# Antibody contacts on a charged helical face of a VRR-NUC protein

Charged helical surfaces pose a chemical problem: their side chains are already well solvated, so a binder must repay the cost of displacing water. This site, on a VRR-NUC domain-containing protein from Hyphomicrobiales, mixes carboxylates and arginines with a few hydrophobic residues.

Target sequence: METRIVNDIPEWRYQAAVIARLHALEDDGYPLTCAGDMNRAKRSRRERMEAKVTGLTAGEPDVRVYVTGGVLLSIEVKTPTGSRSKNQKDRHKKLTDLGFIVITAKAATPEELADEVERIVRSYL

Starting antibody Fv: VH: QVQLVQSGAEVKKPGASVKVSCKASGYTFTKYYINWMRQAPGQGLEWMGWIFPQVGRTTYADKFQGRVTFTLDTSISTAYMELSRLRSDDTAVYYCARLVETLPSKVDDPIWGQGTLVTVSS VL: DVVMTQSPLSLPVTLGQPASISCRSSQSLEYKYRKKLLHWYLQKPGQSPQLLIYEGSKRASGVPDRFSGSGSGTDFTLKISRVEAEDVGVYYCMQDLRGRPTFGQGTKLEIK

Computed backbone of the complex, before any changes:
């Protein structure tokens, strides 16, 4: 009999743990900085229209890490049960076809995801 | 069981190359760095570099830059170390390892391969 | 790269007596958000290295409590309260501050 894993932790908490970890690394003097996006924020119809016309792009990775040597890491965070949407797959392919680094990170807990992202980012330092 | 199993001992002549394999089992191969170390007879441990399987990035210690290459076959969870232009002072036991990682949320236990003796003699 | 300096390099000890090994780094192994990134390994004769102490003072699983680690910044110490025959081997400190691990030279512990 198969034990089913259920995830009740929302994705924004995963992203928040990643951002907090990256800020801590930056504060500790690692040669990086980062920015996050709230692509899943609730928006009114008007707010959605304004976001779209000003460049919010379906499938864009939510986390950007700027690393020494001019390297940009675009990171899509996923819950343990999450998978990439069609929009995400299409966008990631466009970015990688242009030569940009796009990484999907997935772990059981927000802190484990932050650990995984830290390992990835450190490999570019 | 979590383990790293290395290929067997090798005897080489100066100027040759050697390729040591390191097969991982019992854990997710792509999630952790594989470090390579060596230890000459009667000497201490010397870090040679690492490869990170998830993204294929490598780093080599300055002493080995230009002579060592790390590669992977992720389909069989195996890392490789190739050292070229061998000299007699490259005689050593070569180790692969997942070294201890101290991350803010957890510590992952280290795993060392059993070592591979490479003897370089004329 | 961070240079790790151990002393002594040779440590003959009478069975049952204490032993102490020092490790000094060329730069601090502590940051505001980082734990002490200093670890101790034991390599017993004929074996691969095994972890004894991580993060300066924490014992790895299965390590007897006669082993203790202390220190901060650039100066770290491994102590064995009562040396046993099975403690023979070479002790290494290692740092992993910025993804380029380095080892001390090793301290060979022998029963005299």
């Amino acid at each position: 009999m198969e034990t089913r894993i259920v995830n009740d932790i929302p994705e924004w908490r995963y992203q928040a743990a990643v951002i907090a970890r990256l800020h801590a690394l930056e504060d500790d003097g690692y040669p990086l900085t980062c920015a996050g996006d709230m692509n899943r924020a609730k928006r009114s119809r008007r707010e959605r229209m304004e976001a779209k016309v000003t460049g919010l792009t379906a499938g864009e990775p939510d986390v950007r890490v700027y690393v020494t040597g001019g390297v940009l890491l675009s990171i899509e965070v996923k819950t343990p049960t999450g998978s990439r949407s069609k929009n995400q797959k299409d966008r990631h392919k466009k970015l990688t076809d242009l030569g940009f680094i796009v990484i999907t990170a997935k772990a059981a807990t927000p802190e484990e995801l932050a650990d995984e992202v830290e390992r990835i980012v450190r490999s570019y330092l | 069981q979590v383990q790293l199993v290395q290929s067997g001992a090798e005897v080489k002549k100066p100027g040759a190359s050697v390729k040591v394999s390191c097969k991982a089992s019992g854990y997710t191969f792509t999630k952790y760095y594989i470090n390579w170390m060596r230890q000459a007879p009667g000497q201490g441990l010397e870090w040679m570099g690492w490869i990170f399987p998830q993204v294929g990035r490598t780093t080599y210690a300055d002493k080995f830059q230009g002579r060592v290459t790390f590669t992977l076959d992720t389909s069989i969870s195996t890392a490789y170390m190739e050292l070229s232009r061998l000299r007699s002072d490259d005689t050593a036991v070569y180790y692969c390892a997942r070294l201890v990682e101290t991350l803010p949320s957890k510590v992952d236990d280290p795993i060392w391969g059993q070592g591979t003796l490479v003897t370089v003699s004329s | 790269d961070v240079v790790m300096t151990q002393s002594p390099l040779s440590l003959p000890v009478t069975l049952g007596q204490p032993a102490s090994i020092s490790c000094r780094s060329s730069q601090s192994l502590e940051y505001k958000y980082r734990k002490k990134l200093l670890h101790w390994y034991l390599q017993k004769p004929g074996q691969s290295p095994q972890l004894l102490i991580y993060e300066g003072s924490k014992r790895a699983s299965g390590v007897p409590d006669r082993f203790s680690g202390s220190g901060s910044g650039t100066d770290f110490t491994l102590k064995i309260s009562r040396v046993e025959a099975e403690d023979v081997g070479v002790y290494y400190c290692m740092q992993d501050l910025r993804g380029r691990p380095t080892f001390g030279q090793g301290t060979k512990l022998e029963i005299k």

All structures here are computed models, and every effect on binding is a prediction rather than a measurement. Numbering is sequential along each chain. Binder residues are marked VH or VL, and unmarked residues belong to the target.

Initially, VH lies along the helix spanning Glu111 to Tyr124, while VL meets the stretch around Asp28. Each mutant is built on the baseline, the best design so far.

## The Arg119 helix and the Asp28 turn

The mutant combining VH Tyr33Phe, VL Tyr33His and VL Arg98Tyr is predicted to enhance affinity and becomes the baseline. Without its hydroxyl, VH Phe33 gives up hydrogen bonds to the Arg119 and Ser123 backbone but extends its packing to Arg122, which also gains a salt bridge from VH Glu101. VL His33 adds a hydrogen bond to Asp27, and VL Tyr98 trades a bond to the Gly29 backbone for contact with Tyr30. The individual contributions cannot be separated.

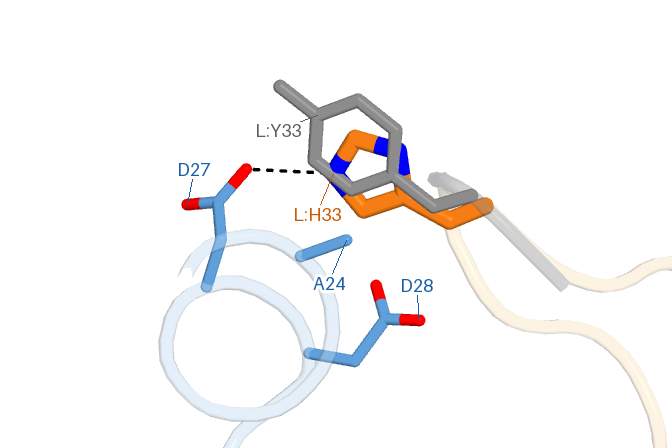
VL Tyr33His beside Ala24, Asp27 and Asp28, with the old side chain gray, the new one orange and target residues blue. Here and below, any dashes link polar atoms that lie close in one sampled model; the text goes by what most predictions agree on, which may be fewer bonds.

With VH Glu101Arg, VH Lys106Asn and VL Lys32Gln in place, the binder is expected to fall far below the baseline. No reliable pose emerges. VH Glu101 pairs with Arg119 and Arg122 in the baseline, so reversing its charge plausibly causes repulsion. VL Gln32 also lacks the charge for a salt bridge to Asp27.

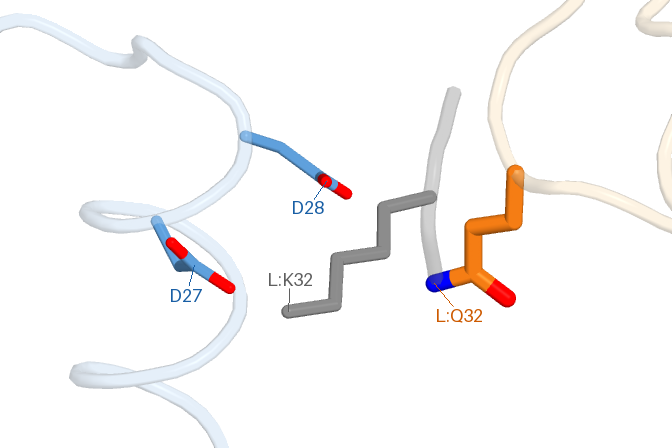
VL Lys32Gln near Asp27 and Asp28, overlaid on the baseline pose.

## Around Ile120 and Ser123

For VH Val55Phe with VL Tyr31Gly, predicted affinity falls relative to the baseline. VH Phe55 reaches Ile120 as well as Ile103, but VL Gly31 has no ring to lay against Asp28. VH Gln54 also loses Glu116, and VH Lys31 its bond to the target's Lys106 backbone.

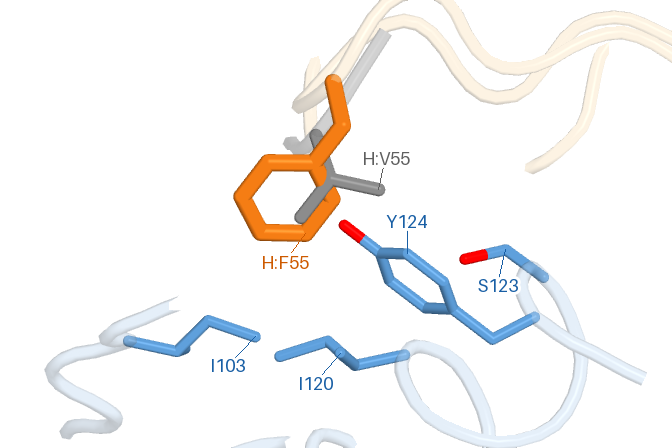
VH Val55Phe among Ile103, Ile120, Ser123 and Tyr124.

VH Phe33Asp and VH Trp50Glu together make a binder modelled as far poorer than the baseline, with no dependable placement. The original rings cover Arg119, Arg122 and Ser123. Carboxylates might seem suited to arginines, but they probably sacrifice this packing and are costly to bury.

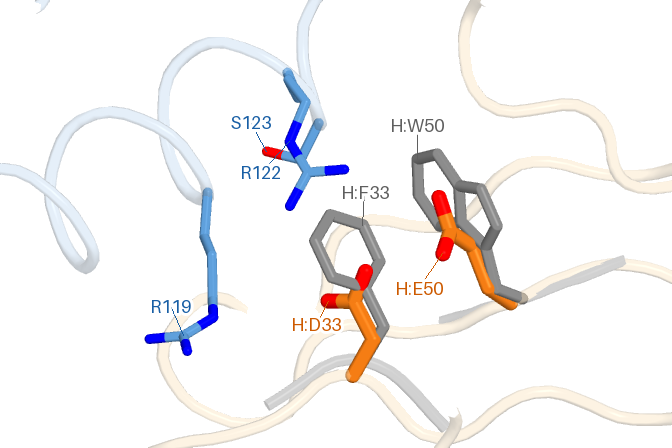
VH Phe33Asp and VH Trp50Glu by Arg119, Arg122 and Ser123, overlaid on the baseline pose.

Computed for VH Val55Phe, VH Pro104Ser, VH Asp109Ser and VL Leu37Tyr: tighter binding, so all are carried forward. VH Phe55 now lies against Ile103, Ile120 and Tyr124, a hydrophobic patch suited to a ring. VL Tyr37 hydrogen-bonds to Asp28 and touches Tyr30, where leucine makes no lasting contact. VH Ser104 only grazes the target, and VH Ser109 stays clear. Since VH Val55Phe also occurs in a weaker mutant, the accompanying mutations evidently matter.

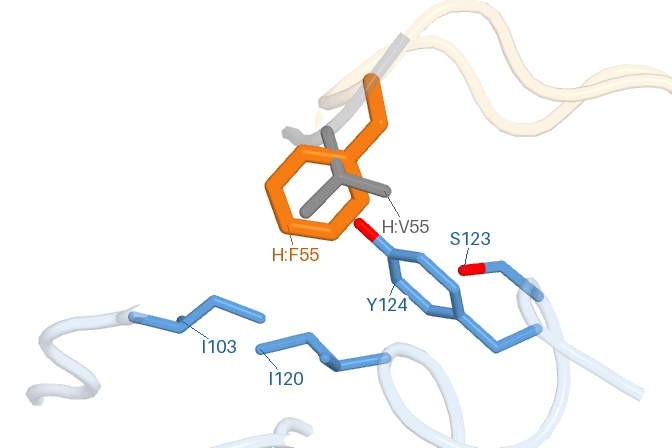
VH Val55Phe with Ile103, Ile120, Ser123 and Tyr124.

## The VL edge and CDR-H3

The mutant pairing VL Tyr31Phe with VL Leu97Glu is predicted to lower affinity. VL Phe31 still rests on Asp28, but VL Glu97 finds no stable partner. VL Tyr37 loses Asp28, and VH Glu101 its bridge to Arg122. Added negative charge near this acidic turn may be unfavorable.

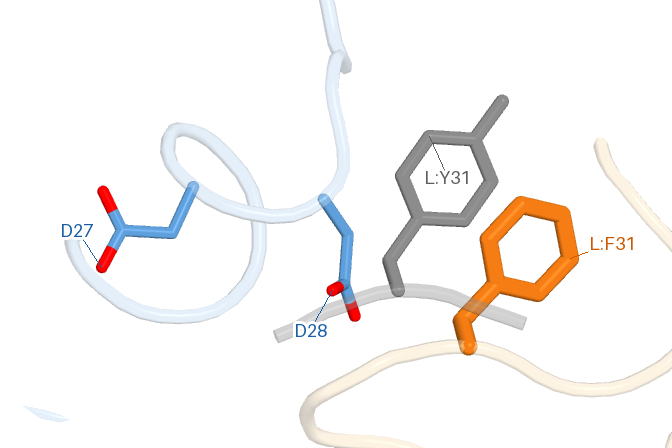
VL Tyr31Phe beside Asp27 and Asp28.

With VH Val107Pro and VH Pro110Ala in place, the binder is expected to outbind the baseline, and replaces it. Neither position steadily touches the target, before or after. Moving the proline may reshape CDR-H3: VH Ser105 gains a backbone hydrogen bond to Asp115, and VH Lys106 settles against Glu112. VH Lys31 also regains its bond to the target's Lys106 backbone.

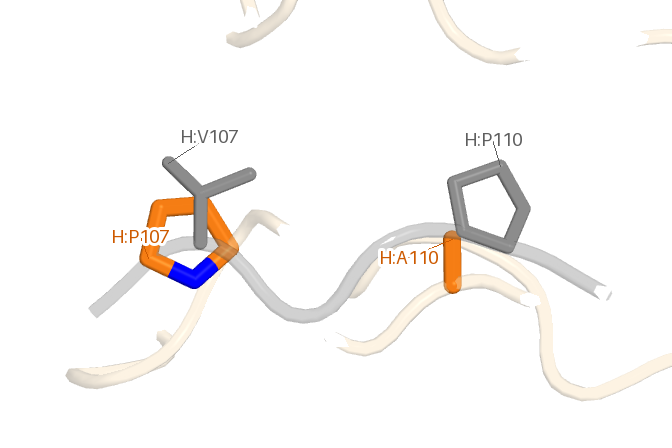
VH Val107Pro and VH Pro110Ala, with no target residue near enough to draw.

For VH Phe33Tyr with VH Thr102Gln, computed affinity falls sharply. The restored hydroxyl bonds to the Arg119 and Ser123 backbone, and VH Gln102 engages Arg119, whereas threonine only brushes Glu118. However, VH Glu101 loses Arg119, and VH Leu103 loses its backbone bond to Arg21. The new contacts apparently displace more valuable ones.

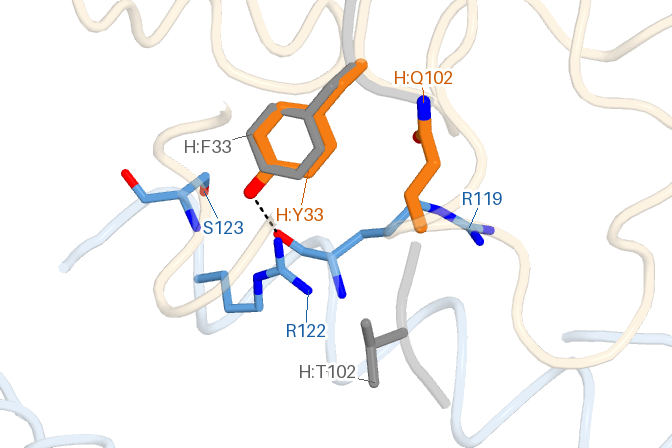
VH Phe33Tyr and VH Thr102Gln with Arg119, Arg122 and Ser123.

VH Thr102Lys and VL Tyr31Asn yield a binder predicted to be far poorer than the baseline. VH Lys102 forms a salt bridge with Glu118, and VL Asn31 adds a hydrogen bond to Asp28. Yet CDR-H3 loses the links from VH Glu101 to Arg122, VH Leu103 to Arg21 and the VH Ser105 side chain to Asp115, suggesting a disturbed loop.

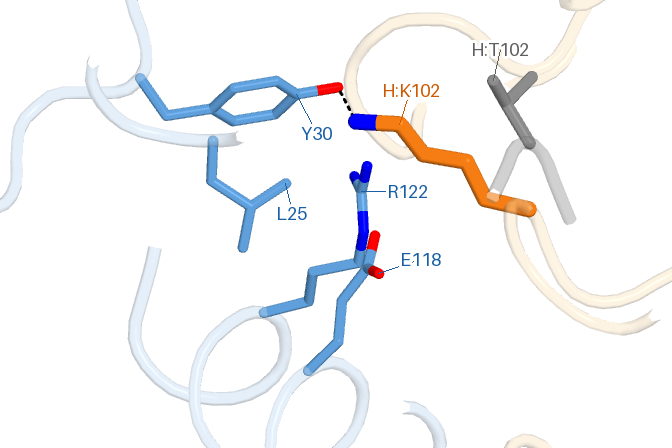
VH Thr102Lys near Leu25, Tyr30, Glu118 and Arg122.

## Aromatic contacts and their neighboring loops

Computed for VH Lys31Tyr, VH Thr102Lys, VL Tyr37Arg and VL Tyr98Leu: much weaker binding. VH Tyr31 forfeits the salt bridge to Glu116, VL Arg37 holds neither Asp28 nor Tyr30, and VL Leu98 keeps only its packing against Tyr30. VH Lys102 merely skims Asp115 this time, and VH Leu103 again loses Arg21.

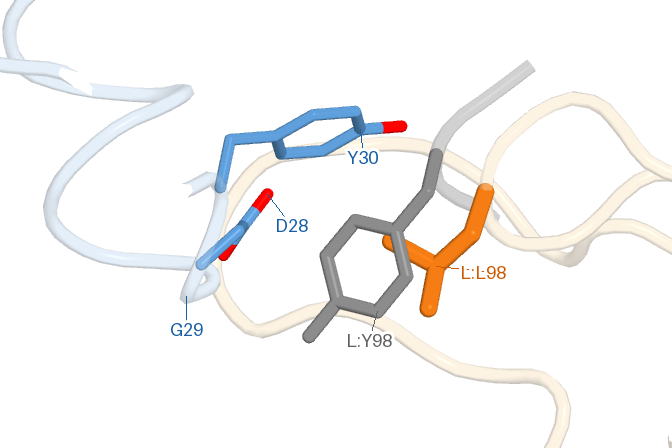
VL Tyr98Leu beside Asp28, Gly29 and Tyr30.

The mutant with VH Phe33Tyr, VH Phe52Gly, VH Ser105Gly and VL Tyr31Phe is predicted to lower affinity greatly. Its pose is uncertain, so any explanation rests on the baseline. The glycines remove the VH Phe52 ring from Arg119, Ile120 and Ser123 and the VH Ser105 hydroxyl from Asp115, probably loosening the hold on this helix.

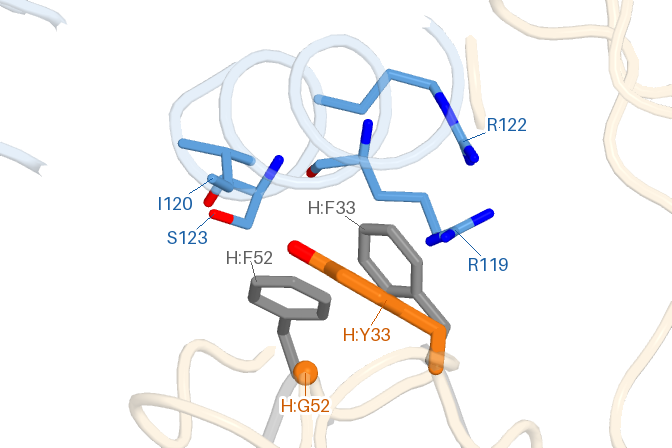
VH Phe33Tyr and VH Phe52Gly by Arg119, Ile120, Arg122 and Ser123, overlaid on the baseline pose.

With VH Tyr32Gln, VH Phe52Ser and VH Arg57Asn in place, the binder is expected to trail the baseline by far, and cannot be placed with confidence. Smaller polar residues presumably fail to replace the rings against Arg119, or the reach of VH Arg57 to Ser123 and Tyr124.

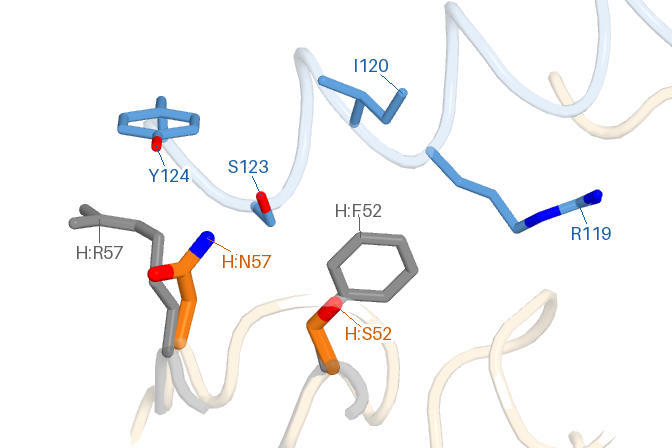
VH Arg57Asn and VH Phe52Ser by Arg119, Ile120, Ser123 and Tyr124, overlaid on the baseline pose.

For VH Ser104Ala with VL Asp96Gly, modelled affinity drops below the baseline. VH position 104 scarcely meets Asp115 either way, VL Gly96 loses a marginal contact with Tyr30, and VL Tyr37 no longer packs against Asp28. These small shifts do not clearly explain the result.

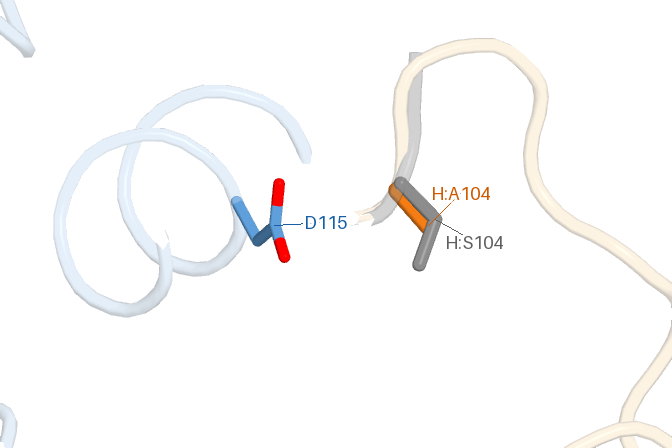
VH Ser104Ala near Asp115.

VH Phe33Ser, VH Ser105Lys, VL Tyr37Arg and VL Tyr98Trp give a binder predicted to be far poorer than the baseline, without a trustworthy pose. Likely costs include the ring against Arg119 and Arg122 and the hydroxyl bonds to Asp115 and Asp28. The effect of VL Trp98 alone is unknown.

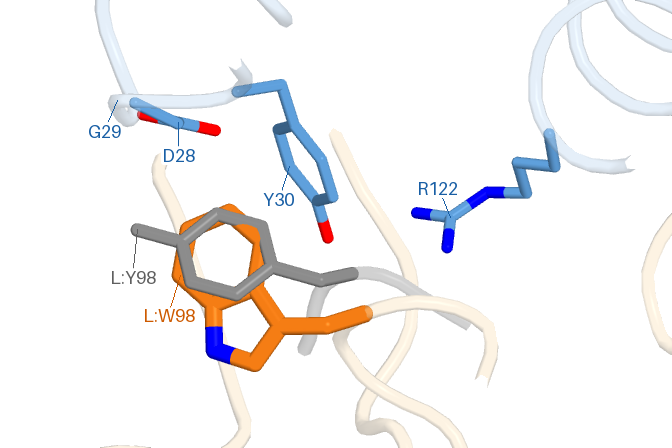
VL Tyr98Trp near Asp28, Gly29, Tyr30 and Arg122, overlaid on the baseline pose.

## The whole interface

The best design carries Tyr33Phe, Val55Phe, Pro104Ser, Val107Pro, Asp109Ser and Pro110Ala in VH, and Tyr33His, Leu37Tyr and Arg98Tyr in VL. It is predicted to bind far better than the starting Fv, with a confidently modelled interface.

Final Fv: VH: QVQLVQSGAEVKKPGASVKVSCKASGYTFTKYFINWMRQAPGQGLEWMGWIFPQFGRTTYADKFQGRVTFTLDTSISTAYMELSRLRSDDTAVYYCARLVETLSSKPDSAIWGQGTLVTVSS VL: DVVMTQSPLSLPVTLGQPASISCRSSQSLEYKHRKKYLHWYLQKPGQSPQLLIYEGSKRASGVPDRFSGSGSGTDFTLKISRVEAEDVGVYYCMQDLYGRPTFGQGTKLEIK

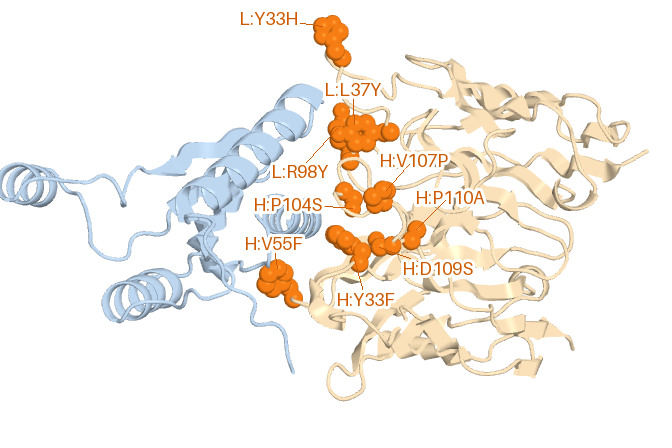
The final complex, with the target pale blue, the binder pale orange and side chains that differ from the start as orange spheres.

Because the mutations come in groups, preferences at single positions remain inferences. The predictions favor aromatic cover over Arg119 to Tyr124, supplied by VH Tyr32, VH Phe33, VH Trp50, VH Phe52 and VH Phe55, with VH Arg57 bonding to the Ser123 backbone. Around it, they favor matched polar groups: an acid at VH 101 for Arg119 and Arg122, a hydroxyl at VH 105 for Asp115, and lysines at VH 31 and VH 106 for Glu116 and Glu112. Tyrosines at VL 31, VL 37 and VL 98 suit the turn from Asp28 to Tyr30.

They disfavor replacing these rings with small or charged residues, reversing the charge at VH 101, and lengthening VH Thr102, where every replacement tried accompanies lost contacts at VH Glu101 and VH Leu103.